Mutating a minibinder against a PadR family regulator

The target was a PadR family transcriptional regulator from Bacillales, possibly a single domain of it.

Target sequence: MNNKVALTESIYYILLSLEEPLHGYGIIQKINRLSNDRIDMAAGTLYGALNTLIKKEWIELVSENGPKGKKEYQITDIGIEVLQQEILRLKELVTNGDLYLRGELY

Its site comprised helical stretches bearing Gly24, Tyr25, Ile28, Gln29, Ala43, Gly44, Leu46, Tyr47 and Leu50, bordered by loop residues including His23, Ala42, Lys70 and Lys71. The 94-residue binder faced it with its first two helices.

Starting binder: SEEDAEEVGREFLSLANRVLKRLSENGLDDLPNDVFDEGMDAYDELEGGDEDIIAFVQRLLDELQAIIEAEDPEEVRELAEELVDMIREYRASQ

Predicted complex (target, then binder):
């Protein structure tokens, strides 16, 4: 059994946003759209999170081409595994919550 | 000093966030991404409390404030482009 670590909502959405490479500010915009305008992440908060995720090797820089190459980020295979384990955890929570509401959680 | 770098850094992040939202709302092409990339690189250099980078970032605070106060969208664009150029020129001189 691998260790399962609950992700913060911010980390979860950052990982979701990076299936394809994105620029830093583009990540903020995508998270806002995915959350239906609920999450408006500050740039400094995102930057700190990106640095942490790079150290964990859950995401990587994938573009810095040319003299003025733009930085793009993308989820790694390690990050995808982390995301998959979190999705499994969330599915368990939802399933049990639904059972409770139907009077079927024992 | 490290205390000065922390204070300047906090103000820089606050103003940069306001500028980024304004640029994004005005549909200014790649400028929000350029400001994010260059701004965060400049922020990173504050680590260690080097007085040269602190003084440089203090100049950036003035430029960020000017962008926030500008009412003309063309002035906003020009100031943001100048901000990016200032950071790129500083880094090239290092």
């Amino acid at each position: 059994m691998n260790n399962k670590v609950a992700l913060t909502e911010s980390i979860y959405y950052i990982l979701l946003s990076l299936e394809e490479p994105l620029h830093g500010y583009g990540i903020i915009q995508k998270i806002n759209r995915l959350s239906n305008d609920r999450i408006d992440m500050a740039a400094g908060t995102l930057y700190g999170a990106l640095n942490t995720l790079i150290k964990k090797e859950w995401i990587e820089l994938v573009s810095e081409n040319g003299p003025k190459g733009k930085k793009e980020y993308q989820i790694t295979d390690i990050g995808i595994e982390v995301l998959q384990q979190e999705i499994l955890r969330l599915k368990e929570l939802v399933t049990n919550g639904d059972l409770y509401l139907r009077g079927e959680l024992y | 000093s490290e205390e000065d770098a922390e204070e300047v850094g906090r103000e820089f992040l606050s103003l940069a966030n306001r500028v980024l939202k304004r640029l994004s709302e005005n549909g200014l092409d790649d400028l929000p991404n350029d400001v994010f990339d260059e701004g965060m690189d400049a922020y990173d250099e504050l680590e260690g409390g080097d007085e040269d980078i602190i003084a440089f970032v203090q100049r950036l605070l003035d430029e960020l404030q000017a962008i926030i106060e500008a009412e003309d969208p063309e002035e906003v664009r020009e100031l943001a482009e100048e901000l990016v150029d200032m950071i790129r020129e500083y880094r090239a001189s290092q």

All structures and outcomes here came from prediction, not from laboratory measurement. Each mutant was built on the baseline, the best design so far, and its mutations were carried forward only if it did better.

With Asn17Asp/Pro32Ala/Phe36Tyr/Asp44Gly, predicted binding improved greatly, making this the baseline. On helix 1, Asp17 kept the hydrogen bond to the target's Ala43 backbone. On helix 2, Ala32 still lay against target Tyr25, and Tyr36 stayed against Gly24, Tyr25, Ala43 and Leu46 but left Tyr47. Binder Gly44 gave up a hydrogen bond to that tyrosine, while binder Asp29 gained one to target Gln29. No single change could be credited.

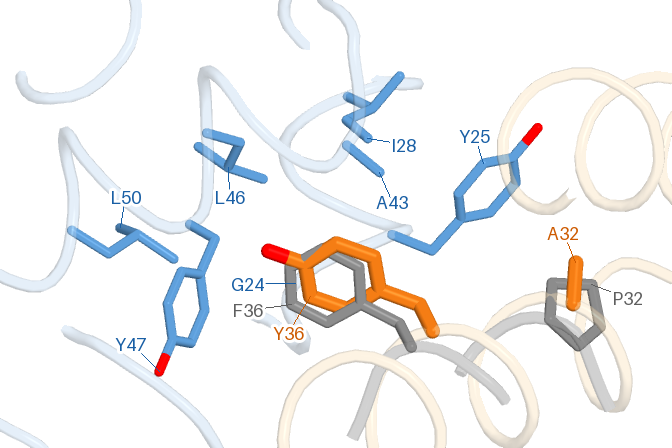
Phe36Tyr and Pro32Ala near target Tyr25, Leu46 and Tyr47, with old side chains gray, new ones orange and target residues blue. Dashes in these pictures mark polar contacts in a single prediction; the text goes by what most predictions agree on, which may be fewer bonds.

In this binder, Asp29Ile/Asn33Asp/Arg88Asn reduced predicted binding. Ile29 could not hydrogen-bond to target Gln29, a loss that may have outweighed Asp33's new hydrogen bond to target His23 and salt bridge to Lys70. Position 88, on helix 4, made no lasting contact.

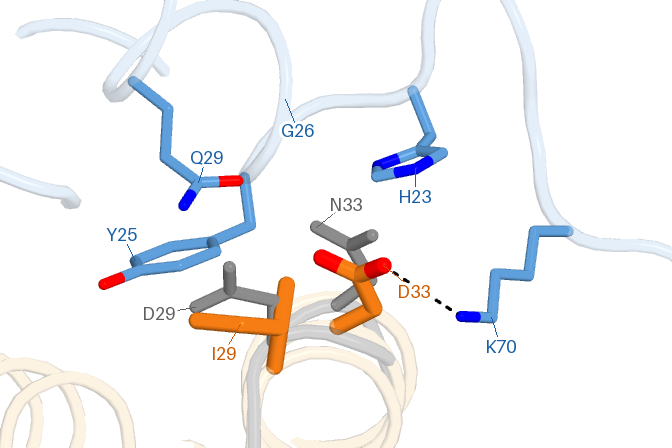
Asn33Asp and Asp29Ile near target His23, Gln29 and Lys70.

Under Leu13Val/Asp17Ser/Asp34Asn/Arg88Glu, modelled binding was far worse. Val13 still touched target Gly44, and Asn34 gained a hydrogen bond to target Lys70. Ser17 kept the backbone hydrogen bond but lost packing against target Ala42. Shorter side chains on helix 1 may have fitted less snugly, though the contacts hardly explained so large a drop.

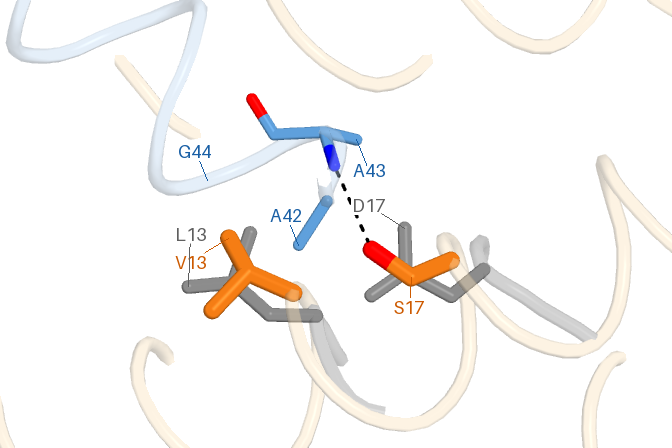
Asp17Ser and Leu13Val beside target Ala42, Ala43 and Gly44.

With Asp17Pro/Leu20Met/Asp41Asn/Gly44Glu, predicted binding weakened sharply, and the binder could not be placed reliably. Proline probably strained helix 1 and could not supply Asp17's hydrogen bond. The mutant also replaced Leu20, which lay against target Tyr25, and neutralized Asp41, the salt-bridge partner of target Lys71.

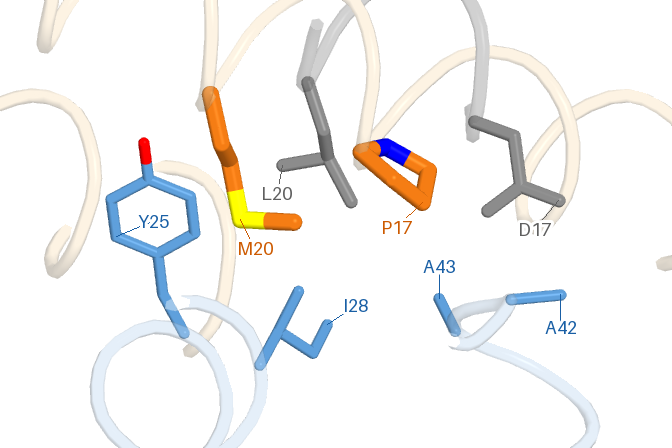
Leu20Met and Asp17Pro near target Tyr25, Ala42 and Ala43.

In this binder, Asp34Ser/Asp37Asn/Met40Ala/Arg88Glu greatly reduced expected binding and left the docking uncertain. Met40 had covered target Ala43 and Tyr47, a span alanine was probably too short for. Two negative charges near target Lys70 also disappeared.

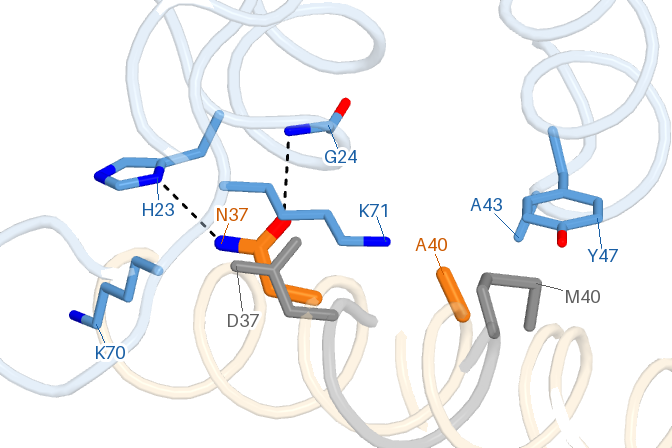
Asp37Asn and Met40Ala near target Ala43, Tyr47, Lys70 and Lys71.

Under Asn33Arg/Asp34Tyr/Tyr36Trp, computed binding was much worse. Trp36 reached further, to target Ile28 and Tyr47, but binder Met40 lost its contact with Ala43. Arg33 paired with target Glu72 yet sat close to the like-charged Lys70, and Tyr34 found no steady partner. Repulsion or crowding may have outweighed the added contacts.

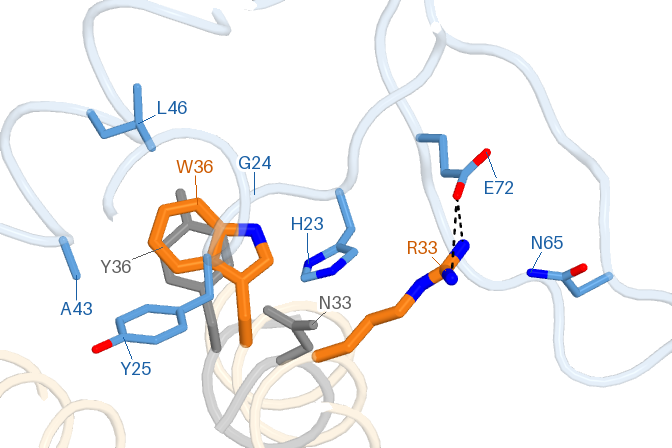
Tyr36Trp and Asn33Arg near target His23, Tyr25, Leu46 and Glu72.

With Leu13Tyr/Leu20Tyr/Arg88Gln, predicted binding fell steeply, and no dependable complex emerged. The leucines had rested on target Gly44 and Tyr25. Glycine lets a partner approach the backbone closely, so a large ring there may not have fitted.

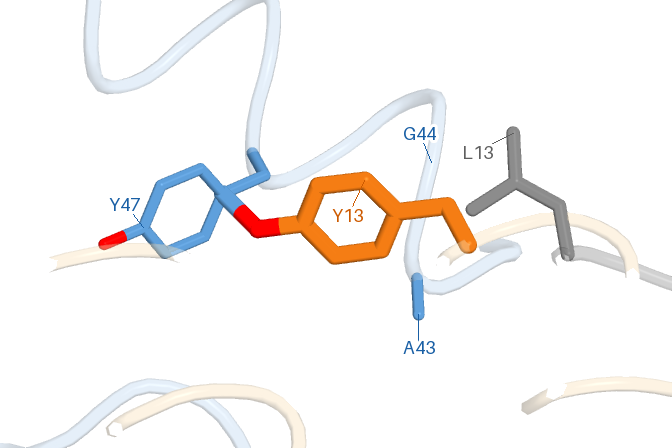
Leu13Tyr near target Ala43, Gly44 and Tyr47.

In this binder, Asp17Val/Asp30Phe/Asp34Glu/Arg88Lys cut modelled binding severely, leaving its position unresolved. Valine had no polar group to offer the target's Ala43 backbone, and Phe30 removed an acid from the neighborhood of target Lys70. Either could have contributed.

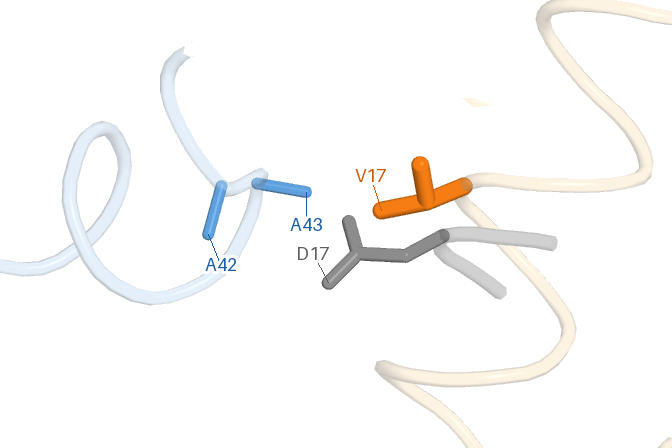
Asp17Val beside target Ala42 and Ala43.

Under Leu20Val/Tyr36Asp/Tyr43Phe, expected binding was far worse, with no trustworthy arrangement of the chains. Asp36 replaced the central ring with a short, charged group, probably a poor match for target Ala43 and Leu46. The residues facing target Tyr25 and Tyr47, at binder positions 20 and 43, were trimmed too.

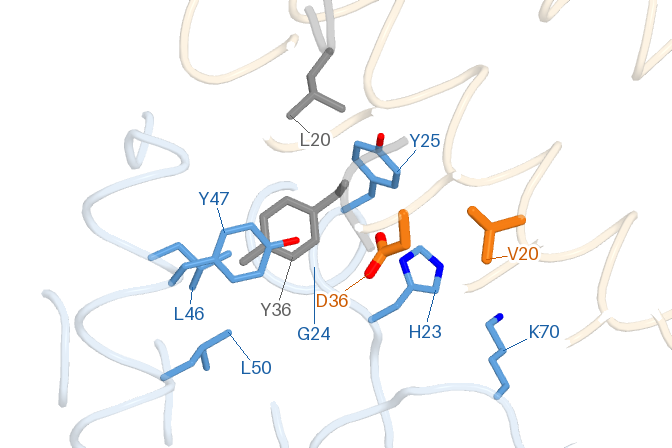
Tyr36Asp and Leu20Val near target Gly24, Tyr25 and Leu46.

With Ser24Gly/Asp37Glu/Glu69Ala, predicted binding improved, and this mutant became the baseline. Asp37 had only grazed the target's lysine loop, whereas the longer Glu37 lay against Lys70 and Lys71 and hydrogen-bonded to the Lys71 backbone. That reach plausibly helped, though it was not tested alone. Binder Gly24 and Tyr36 eased away from target Tyr25, Asp29 settled against it, and Asn33 gained a hydrogen bond to target His23. Ala69, on helix 3, stayed outside the interface.

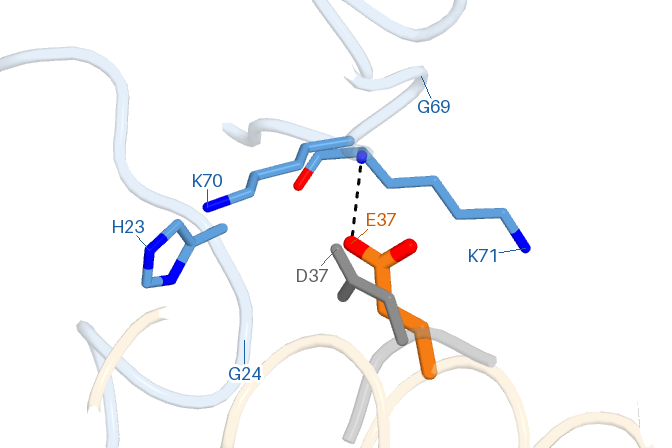
Asp37Glu beside target Gly69, Lys70 and Lys71.

In this binder, Asp30Glu/Asp34Pro/Glu37Asp/Met40Ala strongly reduced computed binding, and the docking became unreliable. The mutant shortened both the acid that reached target Lys71 and the side chain that covered Ala43 and Tyr47. Pro34 may also have distorted helix 2.

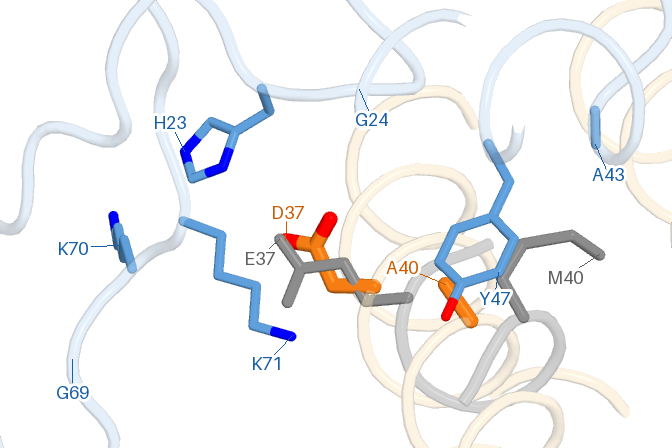
Glu37Asp and Met40Ala near target Ala43, Tyr47 and Lys71.

Under Arg18Leu/Asn26Glu/Gly48Ala, predicted binding was essentially unaffected, so the baseline was kept. These positions, two on helix 1 and one in a loop, made no steady target contact before or after, which probably explained the tolerance.

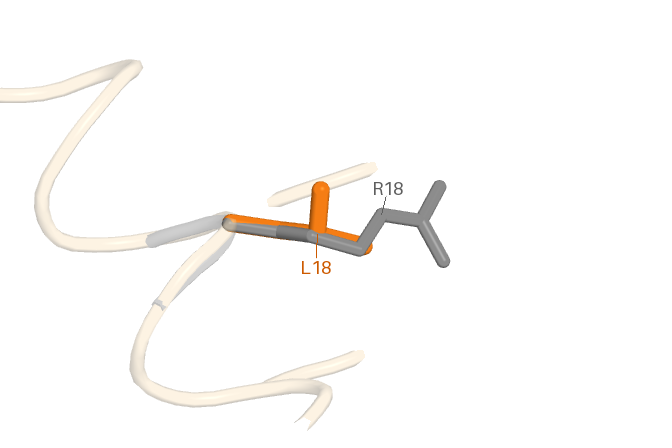
Arg18Leu, with no target residue near enough to draw.

With Leu13Asn/Asp29Tyr/Ala32Met, modelled binding weakened greatly, and no convincing complex formed. Asn13 put a polar group where leucine had covered target Gly44. The other mutations added bulk beside target Tyr25, possibly too much, and removed the acid that had bonded to Gln29.

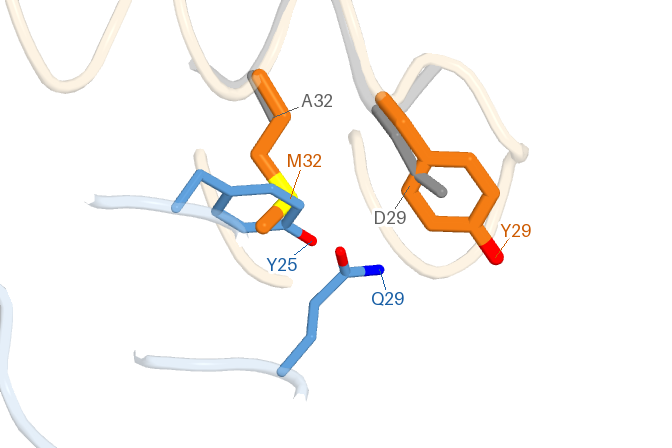
Asp29Tyr and Ala32Met, laid onto the earlier design's pose, beside target Tyr25 and Gln29.

In this binder, Asp17Lys/Asp30Glu/Asp34Asn/Tyr43Phe sharply reduced predicted binding and left the placement in doubt. Lysine could not accept a backbone hydrogen bond from target Ala43 as aspartate could. That seemed the likeliest cause, since the other changes were more conservative.

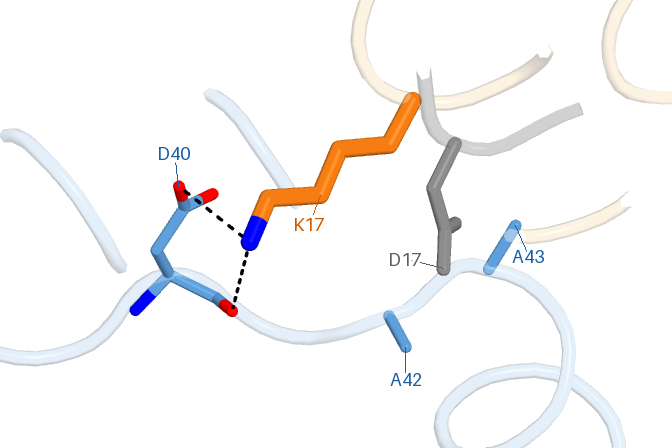
Asp17Lys near target Asp40, Ala42 and Ala43.

Under Asp30Gly/Tyr36Phe/Glu37Asp/Tyr43Phe, expected binding was worse. Phe36 kept the central packing and added target Ile28, while Phe43 still met target Tyr47 and Gly30 remained marginal. Asp37, however, only skimmed target Lys70 and Lys71 and lost the backbone hydrogen bond, again suggesting that length mattered there.

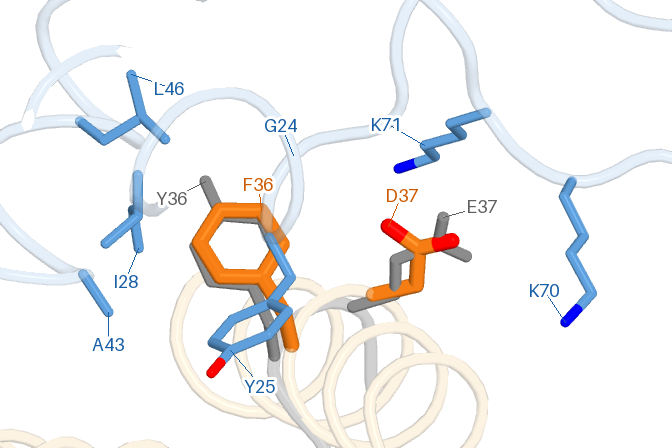
Tyr36Phe and Glu37Asp near target Ile28, Leu46, Lys70 and Lys71.

With Leu13Glu/Leu20Asn/Gly24Ser, predicted binding dropped heavily, and the binder found no reliable position. Serine had occupied binder position 24 in earlier baselines, so suspicion fell on the polar replacements for the leucines that had covered target Gly44 and Tyr25.

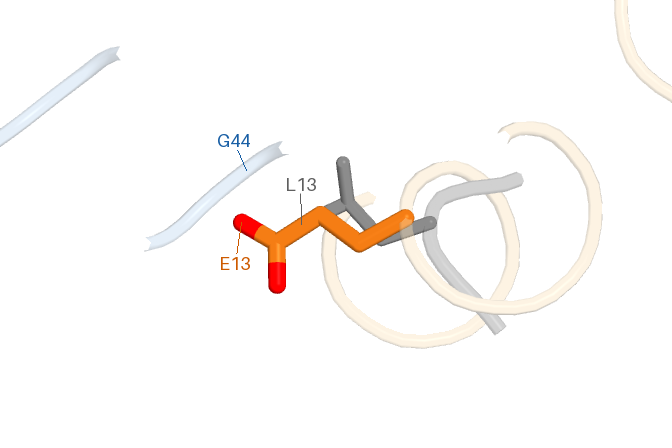
Leu13Glu beside target Gly44.

The best design overall carried Asn17Asp/Ser24Gly/Pro32Ala/Phe36Tyr/Asp37Glu/Asp44Gly/Glu69Ala. It was predicted to bind far better than the start, with a confidently modelled interface.

Final binder: SEEDAEEVGREFLSLADRVLKRLGENGLDDLANDVYEEGMDAYGELEGGDEDIIAFVQRLLDELQAIIAAEDPEEVRELAEELVDMIREYRASQ

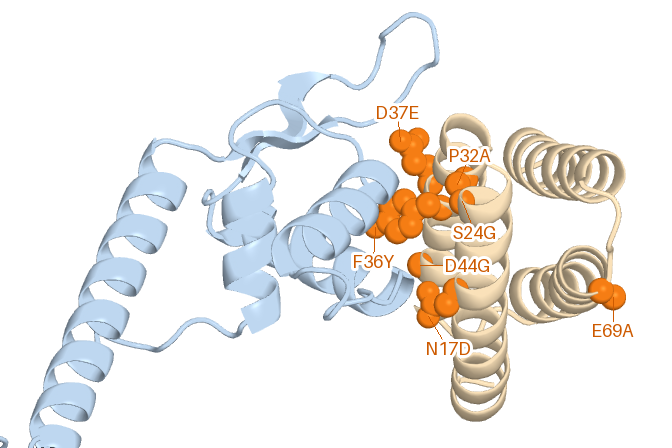
The final complex, with the target pale blue, the binder pale orange and side chains that differ from the start as orange spheres.

Mutations always came in groups, so preferences at single positions remained inferences. The predictions favored a largely nonpolar center: binder Leu13 on target Gly44, Leu20 and a small Ala32 on Tyr25, Tyr36 against Gly24, Ala43 and Leu46, and Met40 and Tyr43 on Tyr47. Around it they favored polar partners: binder Asp17 for the target's Ala43 backbone, Asp29 for Gln29, Asn33 for His23, and the long Glu37 together with Asp41 for the lysine loop. They disfavored mutants that shrank, enlarged or polarized the central side chains, replaced Asp17 or Asp29, put positive charge beside target Lys70, or introduced proline within the contacting helices.